Designing a nanobody against a bacterial anti-sigma factor antagonist

The target is a bacterial anti-sigma factor antagonist: MEHETREVGPVSVVSLRGEVDLEHSPVARDVLLRCVRAGRHLAVDLSGVSYIDSSGIASLVEAFQESRKRGTRFSLAAVSPTAMRVFELARLDRVFTIHDRLEDALADGA

The starting nanobody, numbered sequentially along its chain, is: DVQLQESGGGLVQAGGSLRLSCAASGSISSLLVIGWWRQAPGKEREFVARIIGALLTELADSVKGRFTISIDSAENTLALQMNRLKPEDTAVYYCFAVKDDEYWGQGTQVTVSS

Folding the sequences together gives this model.
Amino acid sequence: MEHETREVGPVSVVSLRGEVDLEHSPVARDVLLRCVRAGRHLAVDLSGVSYIDSSGIASLVEAFQESRKRGTRFSLAAVSPTAMRVFELARLDRVFTIHDRLEDALADGA
Amino acid sequence: DVQLQESGGGLVQAGGSLRLSCAASGSISSLLVIGWWRQAPGKEREFVARIIGALLTELADSVKGRFTISIDSAENTLALQMNRLKPEDTAVYYCFAVKDDEYWGQGTQVTVSS
């Protein structure tokens, strides 16, 4: 799994690439929490995610919960078709704000 | 494949309490979602409560403040504590999980007498 973080105004954009699974979710968790704990709004670009399981979802959930505690915005963007099937099966669209395109997340303020 | 078995259903008077349990064949912490749905006679199955990624709890508005959902990691069981039960809570309660597919238990009857 590869990751990149960039700052767009008050929003941190974290792009994840590859498999977000048991092996890689600790890194994803740490990267996401670092942004949220710094008081930044967070948009997670999932366009490069080829696989995600319960460990990956737990990392997203943890960052989401921390964002709610801090009053910052948290959204997902450009979710790959494979990852989207997981979100739909688990009805996670009721939990997360999901934008079709990253620029939509940035326009919304994350 | 995930196998789910509910227990703890029964007859209780309005205002009473029951605790439902659900045993899972695999590790509950590895599931995307685990939770409870219910179906009253003549009605569609409706959401009650769930835990997402073993971390985030959600409850239906109709049960907030009365029901509590929890995981016992040591026993590998899901619990639903139901307090201040009402006749409208009468239903078959199903344990529900998501991993690679949806999995359902056979259900346990809860009957709340007025």

All structures and binding effects described here, however believable, are computed predictions and not measurements.

1. Leu32Lys/Asp101Glu gives a large predicted loss against the starting design. Leu32, in CDR1, lies against the target's Ser54, Ile57 and Val86, while Asp101 in CDR3 only grazes target Leu89. The mutant cannot be placed reliably on the target. A charged lysine would be costly to bury in a mostly nonpolar patch, but the two replacements are not tested separately. The starting design remains the current lead.

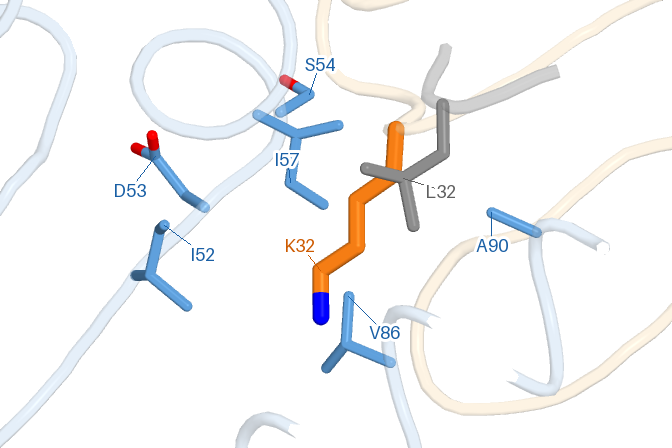
Leu32Lys beside target Ser54, Ile57 and Val86, with the old side chain in gray, the new one in orange and target residues in blue. Only one of the repeated predictions is pictured each time, with dashes for its possible hydrogen bonds; only those that persist from model to model count as bonds in the text.

2. Ser29Asn leaves predicted binding essentially unchanged. Ser29 in CDR1 makes only glancing contact with target Ser54, and the asparagine version forms a backbone hydrogen bond to that residue. A backbone bond needs no particular side chain, and this one brings no evident benefit. Serine stays.

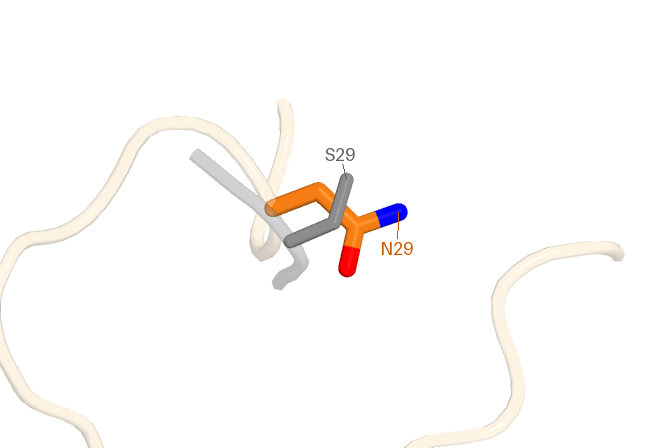
Ser29Asn, with no target residue near enough to be drawn.

3. With Leu56Ile, the result is a large predicted loss. Leu56 in CDR2 rests against Gln65 and Val95, both in target helices, whereas the mutant has no dependable binding pose. Isoleucine is just as hydrophobic as leucine but branches at the β-carbon, next to the backbone, so the likely problem is shape. The replacement is dropped.

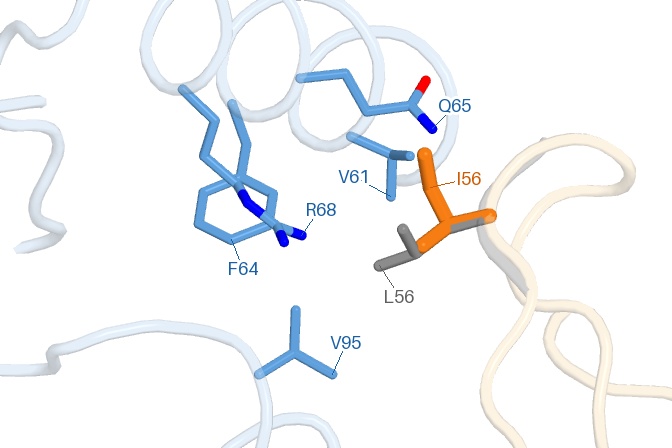
Leu56Ile laid onto the earlier design's pose, near target Val61, Phe64, Gln65 and Val95.

4. Leu56Met produces a predicted gain. Methionine keeps leucine's contacts with target Gln65 and Val95 and also reaches Val61 and Phe64. Elsewhere, binder Ser29 picks up a backbone hydrogen bond to target Ser54. A long, flexible, unbranched side chain can plausibly settle into this hydrophobic patch in a way that isoleucine cannot. This mutant becomes the current lead.

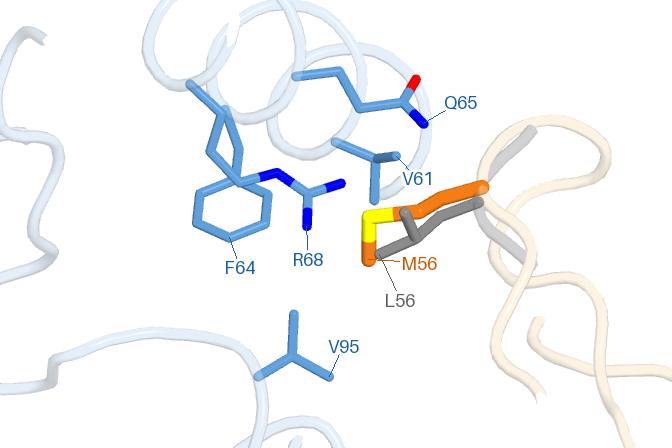
Leu56Met among target Val61, Phe64, Gln65, Arg68 and Val95.

5. Arg50Tyr, in CDR2, brings a predicted gain over the current lead. Arginine donates hydrogen bonds to the backbone of target Ala90 and Arg91. Tyrosine retains the bond to Arg91 and also lies against that residue. Nearby, framework Phe47 meets target Arg94, and binder Ile52 trades target Leu92 for Val61. In CDR1, Leu32 exchanges target Ala90 for Asp53, and Ser30 loses its bond to target Ser54. A neutral ring that can still donate a hydrogen bond probably suits the neighborhood of the target's Arg91 and Arg94 better than another positive charge does. Tyr50 is carried forward with Met56.

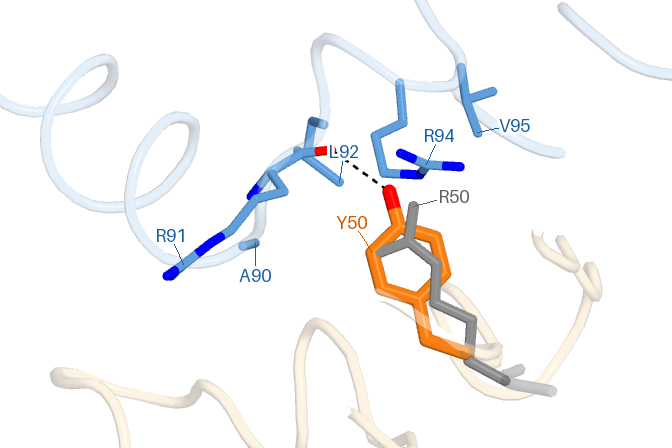
Arg50Tyr beside target Ala90, Arg91, Leu92 and Arg94.

6. Val98Tyr leads to a large predicted loss. Valine in CDR3 sits against target Leu89 and Ala90. Tyrosine keeps these contacts and extends to Ser54, but the whole binder shifts. Its Leu32 leaves target Asp53 and Val86 for Ala58 and Val61, its Val33 meets target Leu92, and its Ser29 loses the bond to target Ser54. The ring seems too bulky for the original arrangement, so extra contact here comes at the expense of the overall fit. Valine is retained.

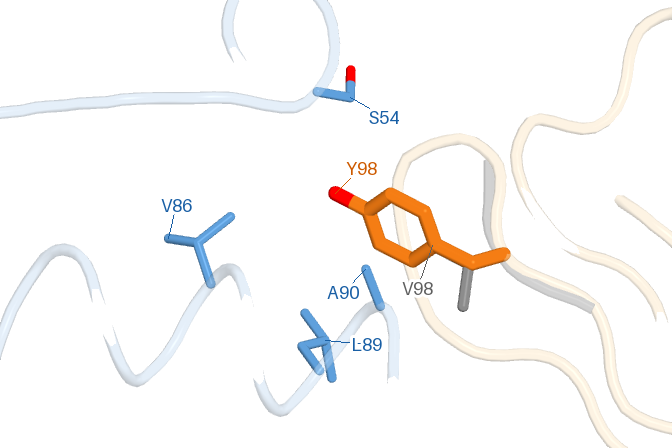
Val98Tyr near target Ser54, Val86, Leu89 and Ala90, with the old binder laid onto the new pose.

7. For Leu32His, the outcome is a large predicted loss. In the current lead, leucine touches target Asp53, Ile57 and Val86; with histidine, no trustworthy pose emerges. A flat, polar ring is probably a poor partner for the aliphatic Ile57 and Val86. This agrees with the lysine in mutant 1, and here the replacement at position 32 is the only change. Leucine stays.

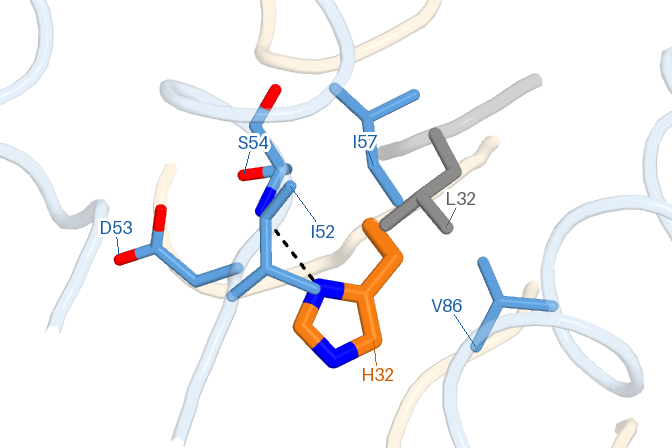
Leu32His near target Asp53, Ser54, Ile57 and Val86.

8. Leu55Val/Phe96Asn results in a large predicted loss. Leu55 in CDR2 covers Ala58, Val61 and Glu62 along a target helix, and Phe96 in CDR3 lies against target Arg91. The mutant's position on the target is too uncertain to describe. Valine shortens one hydrophobic side chain and asparagine removes an aromatic face, so either or both could be responsible. Neither is kept.

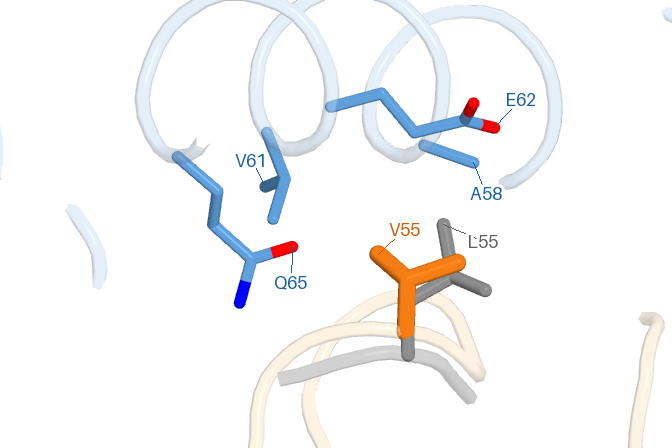
Leu55Val facing target Ala58, Val61, Glu62 and Gln65.

9. Phe96Ser on its own shows a predicted loss. The phenylalanine ring contacts target Arg91, while the small serine makes no persistent contact with the target. Aromatic rings pair well with arginine's flat, charged end and its aliphatic stem, which may be what is lost. The result also suggests that removing the ring contributes to the loss in mutant 8. Phe96 remains.

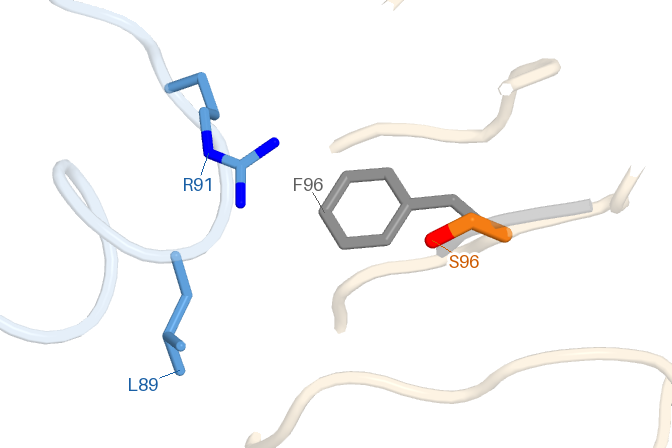
Phe96Ser near target Leu89 and Arg91.

10. Val98Ile comes out as a large predicted loss. Valine's fit against target Leu89 and Ala90 gives way to a complex with no well-defined pose, although isoleucine is only one methylene group larger. Together with the tyrosine in mutant 6, this suggests a tight space with little room beyond valine. The current lead is unchanged.

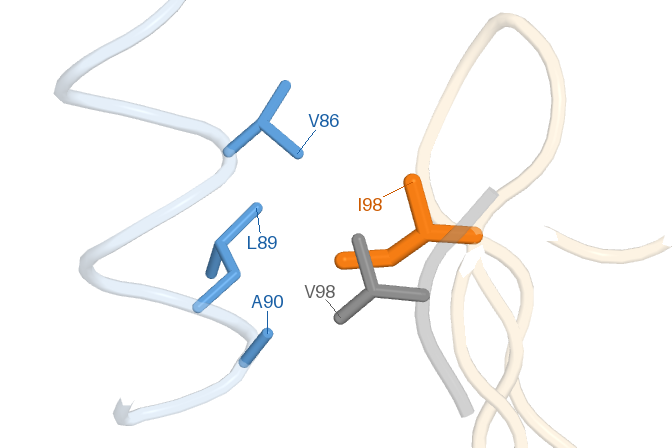
Val98Ile near target Val86, Leu89 and Ala90.

11. Ser30Tyr/Tyr50Arg incurs a large predicted loss. At position 30, a faint contact with target Ser54 becomes a backbone hydrogen bond, while binder Ser29 loses its own. The restored Arg50 bonds to the backbone of target Ala90 and Arg91, but gives up the ring contact with Arg91 and puts a positive charge close to target Arg94. Binder Phe47 also parts from Arg94, and binder Ile52 returns from target Val61 to Leu92. Given mutant 5, the arginine probably accounts for some of the loss, perhaps through repulsion, but the share due to Tyr30 is unknown. Both replacements are discarded.

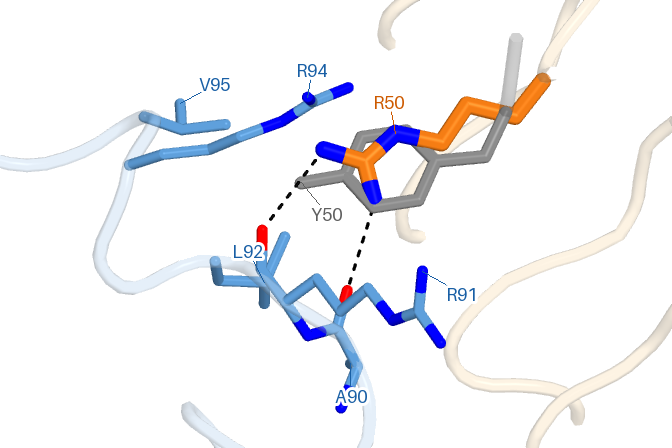
Tyr50Arg beside target Ala90, Arg91, Leu92 and Arg94.

12. Asp100Met, in CDR3, makes no appreciable difference to predicted binding. Both residues form a backbone hydrogen bond to target Arg85. Since the bond survives the exchange of an acid for a nonpolar side chain, the negative charge at this position appears dispensable. With nothing gained, the current lead keeps aspartate.

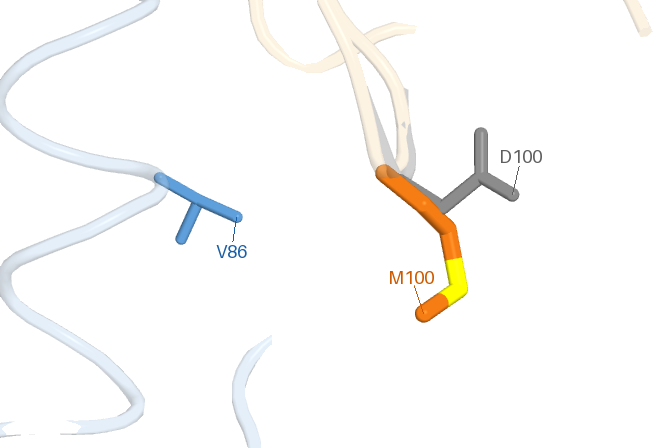
Asp100Met with target Val86 nearby.

13. Asp100Thr registers a predicted loss. The backbone hydrogen bond to target Arg85 is present before and after, so the contacts do not explain the result. Loss of charge alone is an unlikely cause, because methionine is tolerated. Threonine's β-branch might strain the loop, but that is conjecture. Asp100 stays.

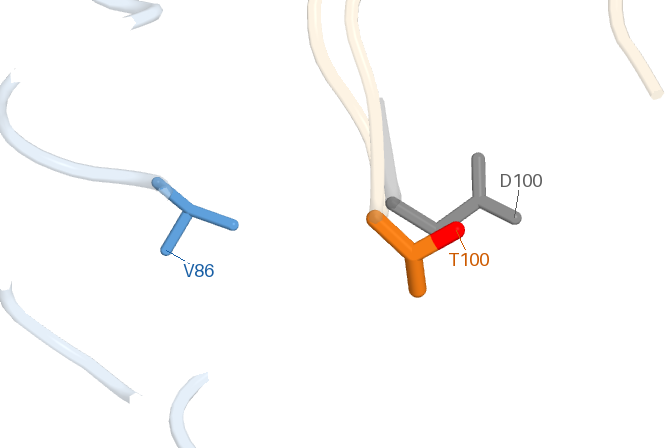
Asp100Thr with target Val86 nearby.

14. From Tyr50His/Glu102Lys comes a large predicted loss. Histidine still lies against target Arg91 but lacks tyrosine's hydrogen bond to its backbone. In CDR3, Lys102 keeps glutamate's contact with target Leu89 but cannot form its salt bridge with Arg91. Among other rearrangements, binder Phe47 gains contact with target Arg91 while binder Trp37 loses it. Each replacement removes a polar interaction with the same arginine, and their effects cannot be separated. Neither is carried forward.

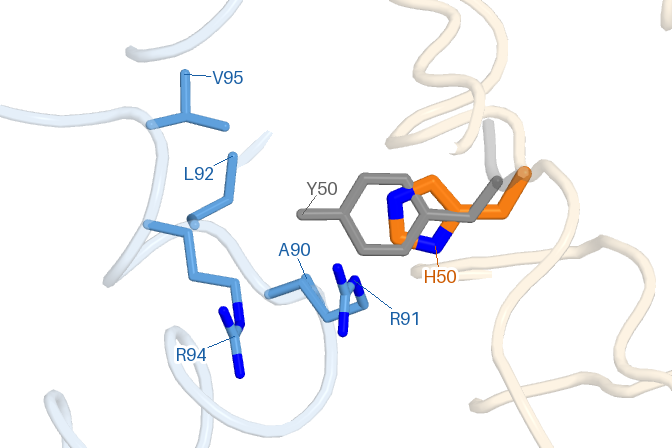
Tyr50His beside target Ala90, Arg91, Leu92 and Arg94.

15. Leu32Ile/Glu58Asp yields a predicted gain. Ile32 keeps leucine's contacts with target Ile57 and Val86 and no longer touches target Asp53. In CDR2, Glu58 simply rests against target Val95, whereas Asp58 holds that contact and adds a salt bridge with target Arg94. Binder Trp37 loses touch with target Arg91. The shorter acid may place its charge better, and isoleucine preserves the aliphatic character that lysine and histidine lack, but the gain belongs to the pair. Both join Tyr50 and Met56 in the current lead.

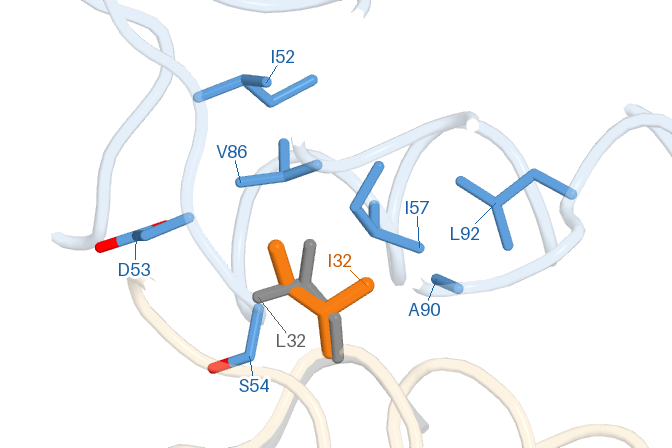
Leu32Ile near target Asp53, Ser54, Ile57 and Val86.

16. Asp58Tyr/Leu59Thr gives a predicted loss. Tyr58 lies against target Arg94 and Val95 but cannot make the salt bridge. Leu59 only brushes Arg94, and threonine there has no lasting target contact. Farther away, binder Trp37 regains target Arg91 and binder Asp100 loses its bond to target Arg85. The missing charge pair is a plausible cause, though the second replacement may contribute. The current lead stands.

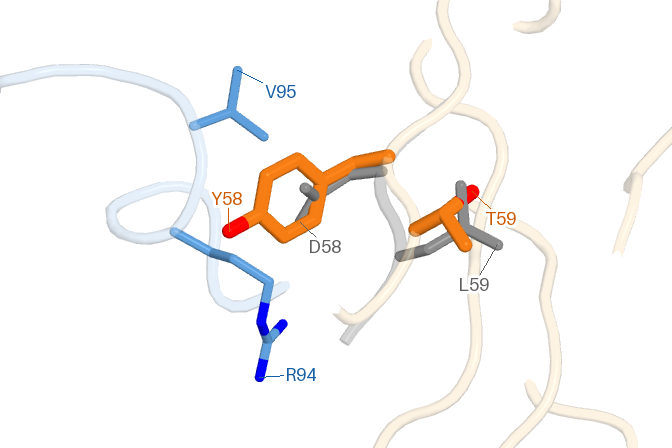
Asp58Tyr/Leu59Thr beside target Arg94 and Val95.

17. Asp58Thr alone causes a large predicted loss. The salt bridge with target Arg94 disappears, and the contact with Val95 becomes marginal. Binder Tyr50 also loses its hydrogen bond to the backbone of target Arg91, and binder Ile52 separates from target Val61. Aspartate therefore seems to help hold CDR2 in place. Tyrosine may fare less badly in mutant 16 because it still covers Arg94 and Val95. Asp58 is kept.

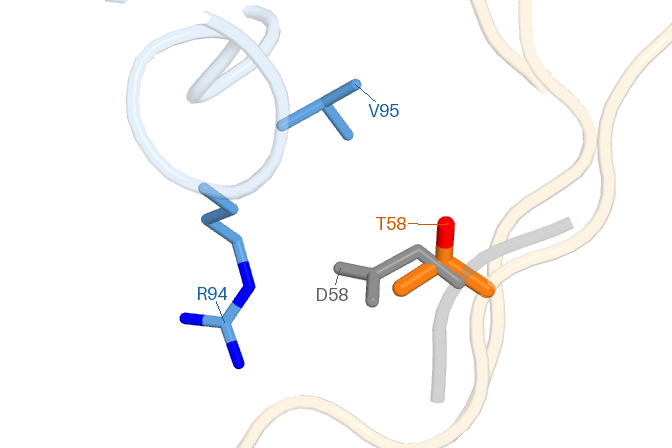
Asp58Thr beside target Arg94 and Val95.

18. After Ser30Asn, predicted binding is about the same. Ser30 in the current lead has a backbone hydrogen bond to target Ser54, while asparagine only skims that residue. As in mutant 2, a bond at this edge of CDR1 can come or go with little consequence. Serine remains.

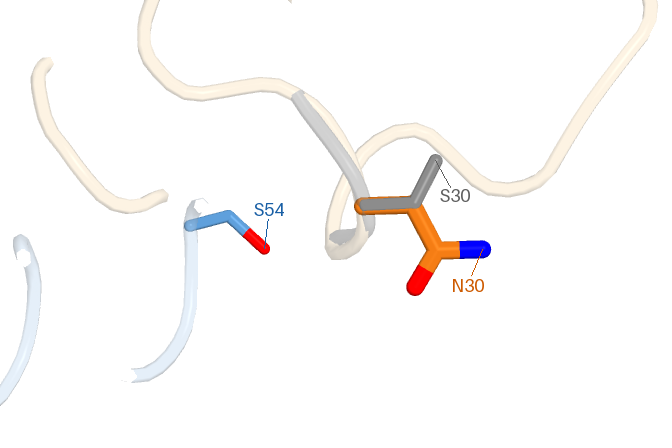
Ser30Asn next to target Ser54.

19. Leu59Phe is neutral for predicted binding. Leucine's light contact with target Arg94 becomes a backbone hydrogen bond, and binder Trp37 again touches target Arg91. The new ring finds no surface of its own on the target, which may be why it adds nothing. The replacement is not adopted.

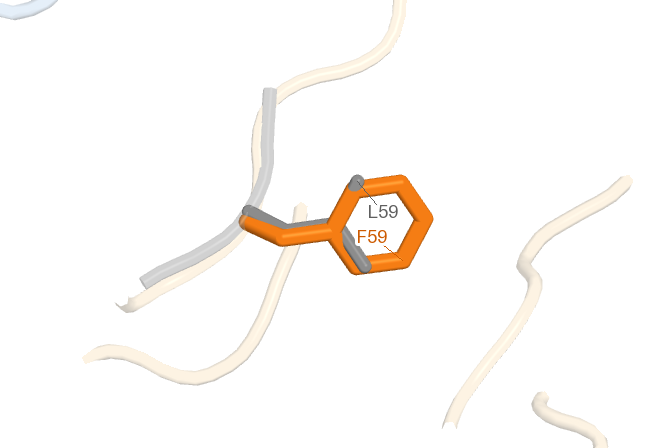
Leu59Phe, with no target residue close enough to appear.

The best design overall is mutant 15, which carries Leu32Ile/Arg50Tyr/Leu56Met/Glu58Asp. It shows a large predicted gain over the starting nanobody, and its interface is modelled with confidence.

Its sequence is: DVQLQESGGGLVQAGGSLRLSCAASGSISSLIVIGWWRQAPGKEREFVAYIIGALMTDLADSVKGRFTISIDSAENTLALQMNRLKPEDTAVYYCFAVKDDEYWGQGTQVTVSS

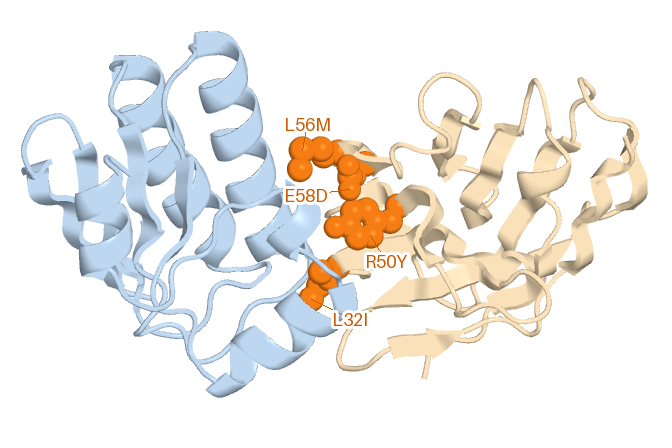
The final complex, with the target in pale blue, the binder in pale orange and the side chains that differ from the start as orange spheres.

The predictions favor a binder that covers the target's hydrophobic helical surface with closely fitted nonpolar side chains. Binder position 32 suits leucine or isoleucine against target Ile57 and Val86. Position 56 prefers a long, flexible methionine reaching target Val61, Phe64, Gln65 and Val95, and position 98 a compact valine against target Leu89 and Ala90. Binder Val33, Ile52 and Leu55 complete this surface, although none is varied on its own.

Around the target's arginines, the predictions favor aromatic and acidic partners. Binder Tyr50 bonds to the backbone of target Arg91 and, in the final model, joins binder Phe47 against target Arg94. Binder Asp58 forms a salt bridge with Arg94, and binder Asp101 forms one with target Arg85. Phenylalanine is preferred to serine at binder position 96, even though its contact with target Arg91 is not a steady feature of the final model. Binder positions 29, 30 and 59 tolerate some change without benefit.

The changes to avoid, by these predictions, are polar or charged residues at binder position 32, isoleucine at 56, anything larger than valine at 98, threonine at 100, removal of the acid at 58, and positive charge facing the target's Arg91 and Arg94.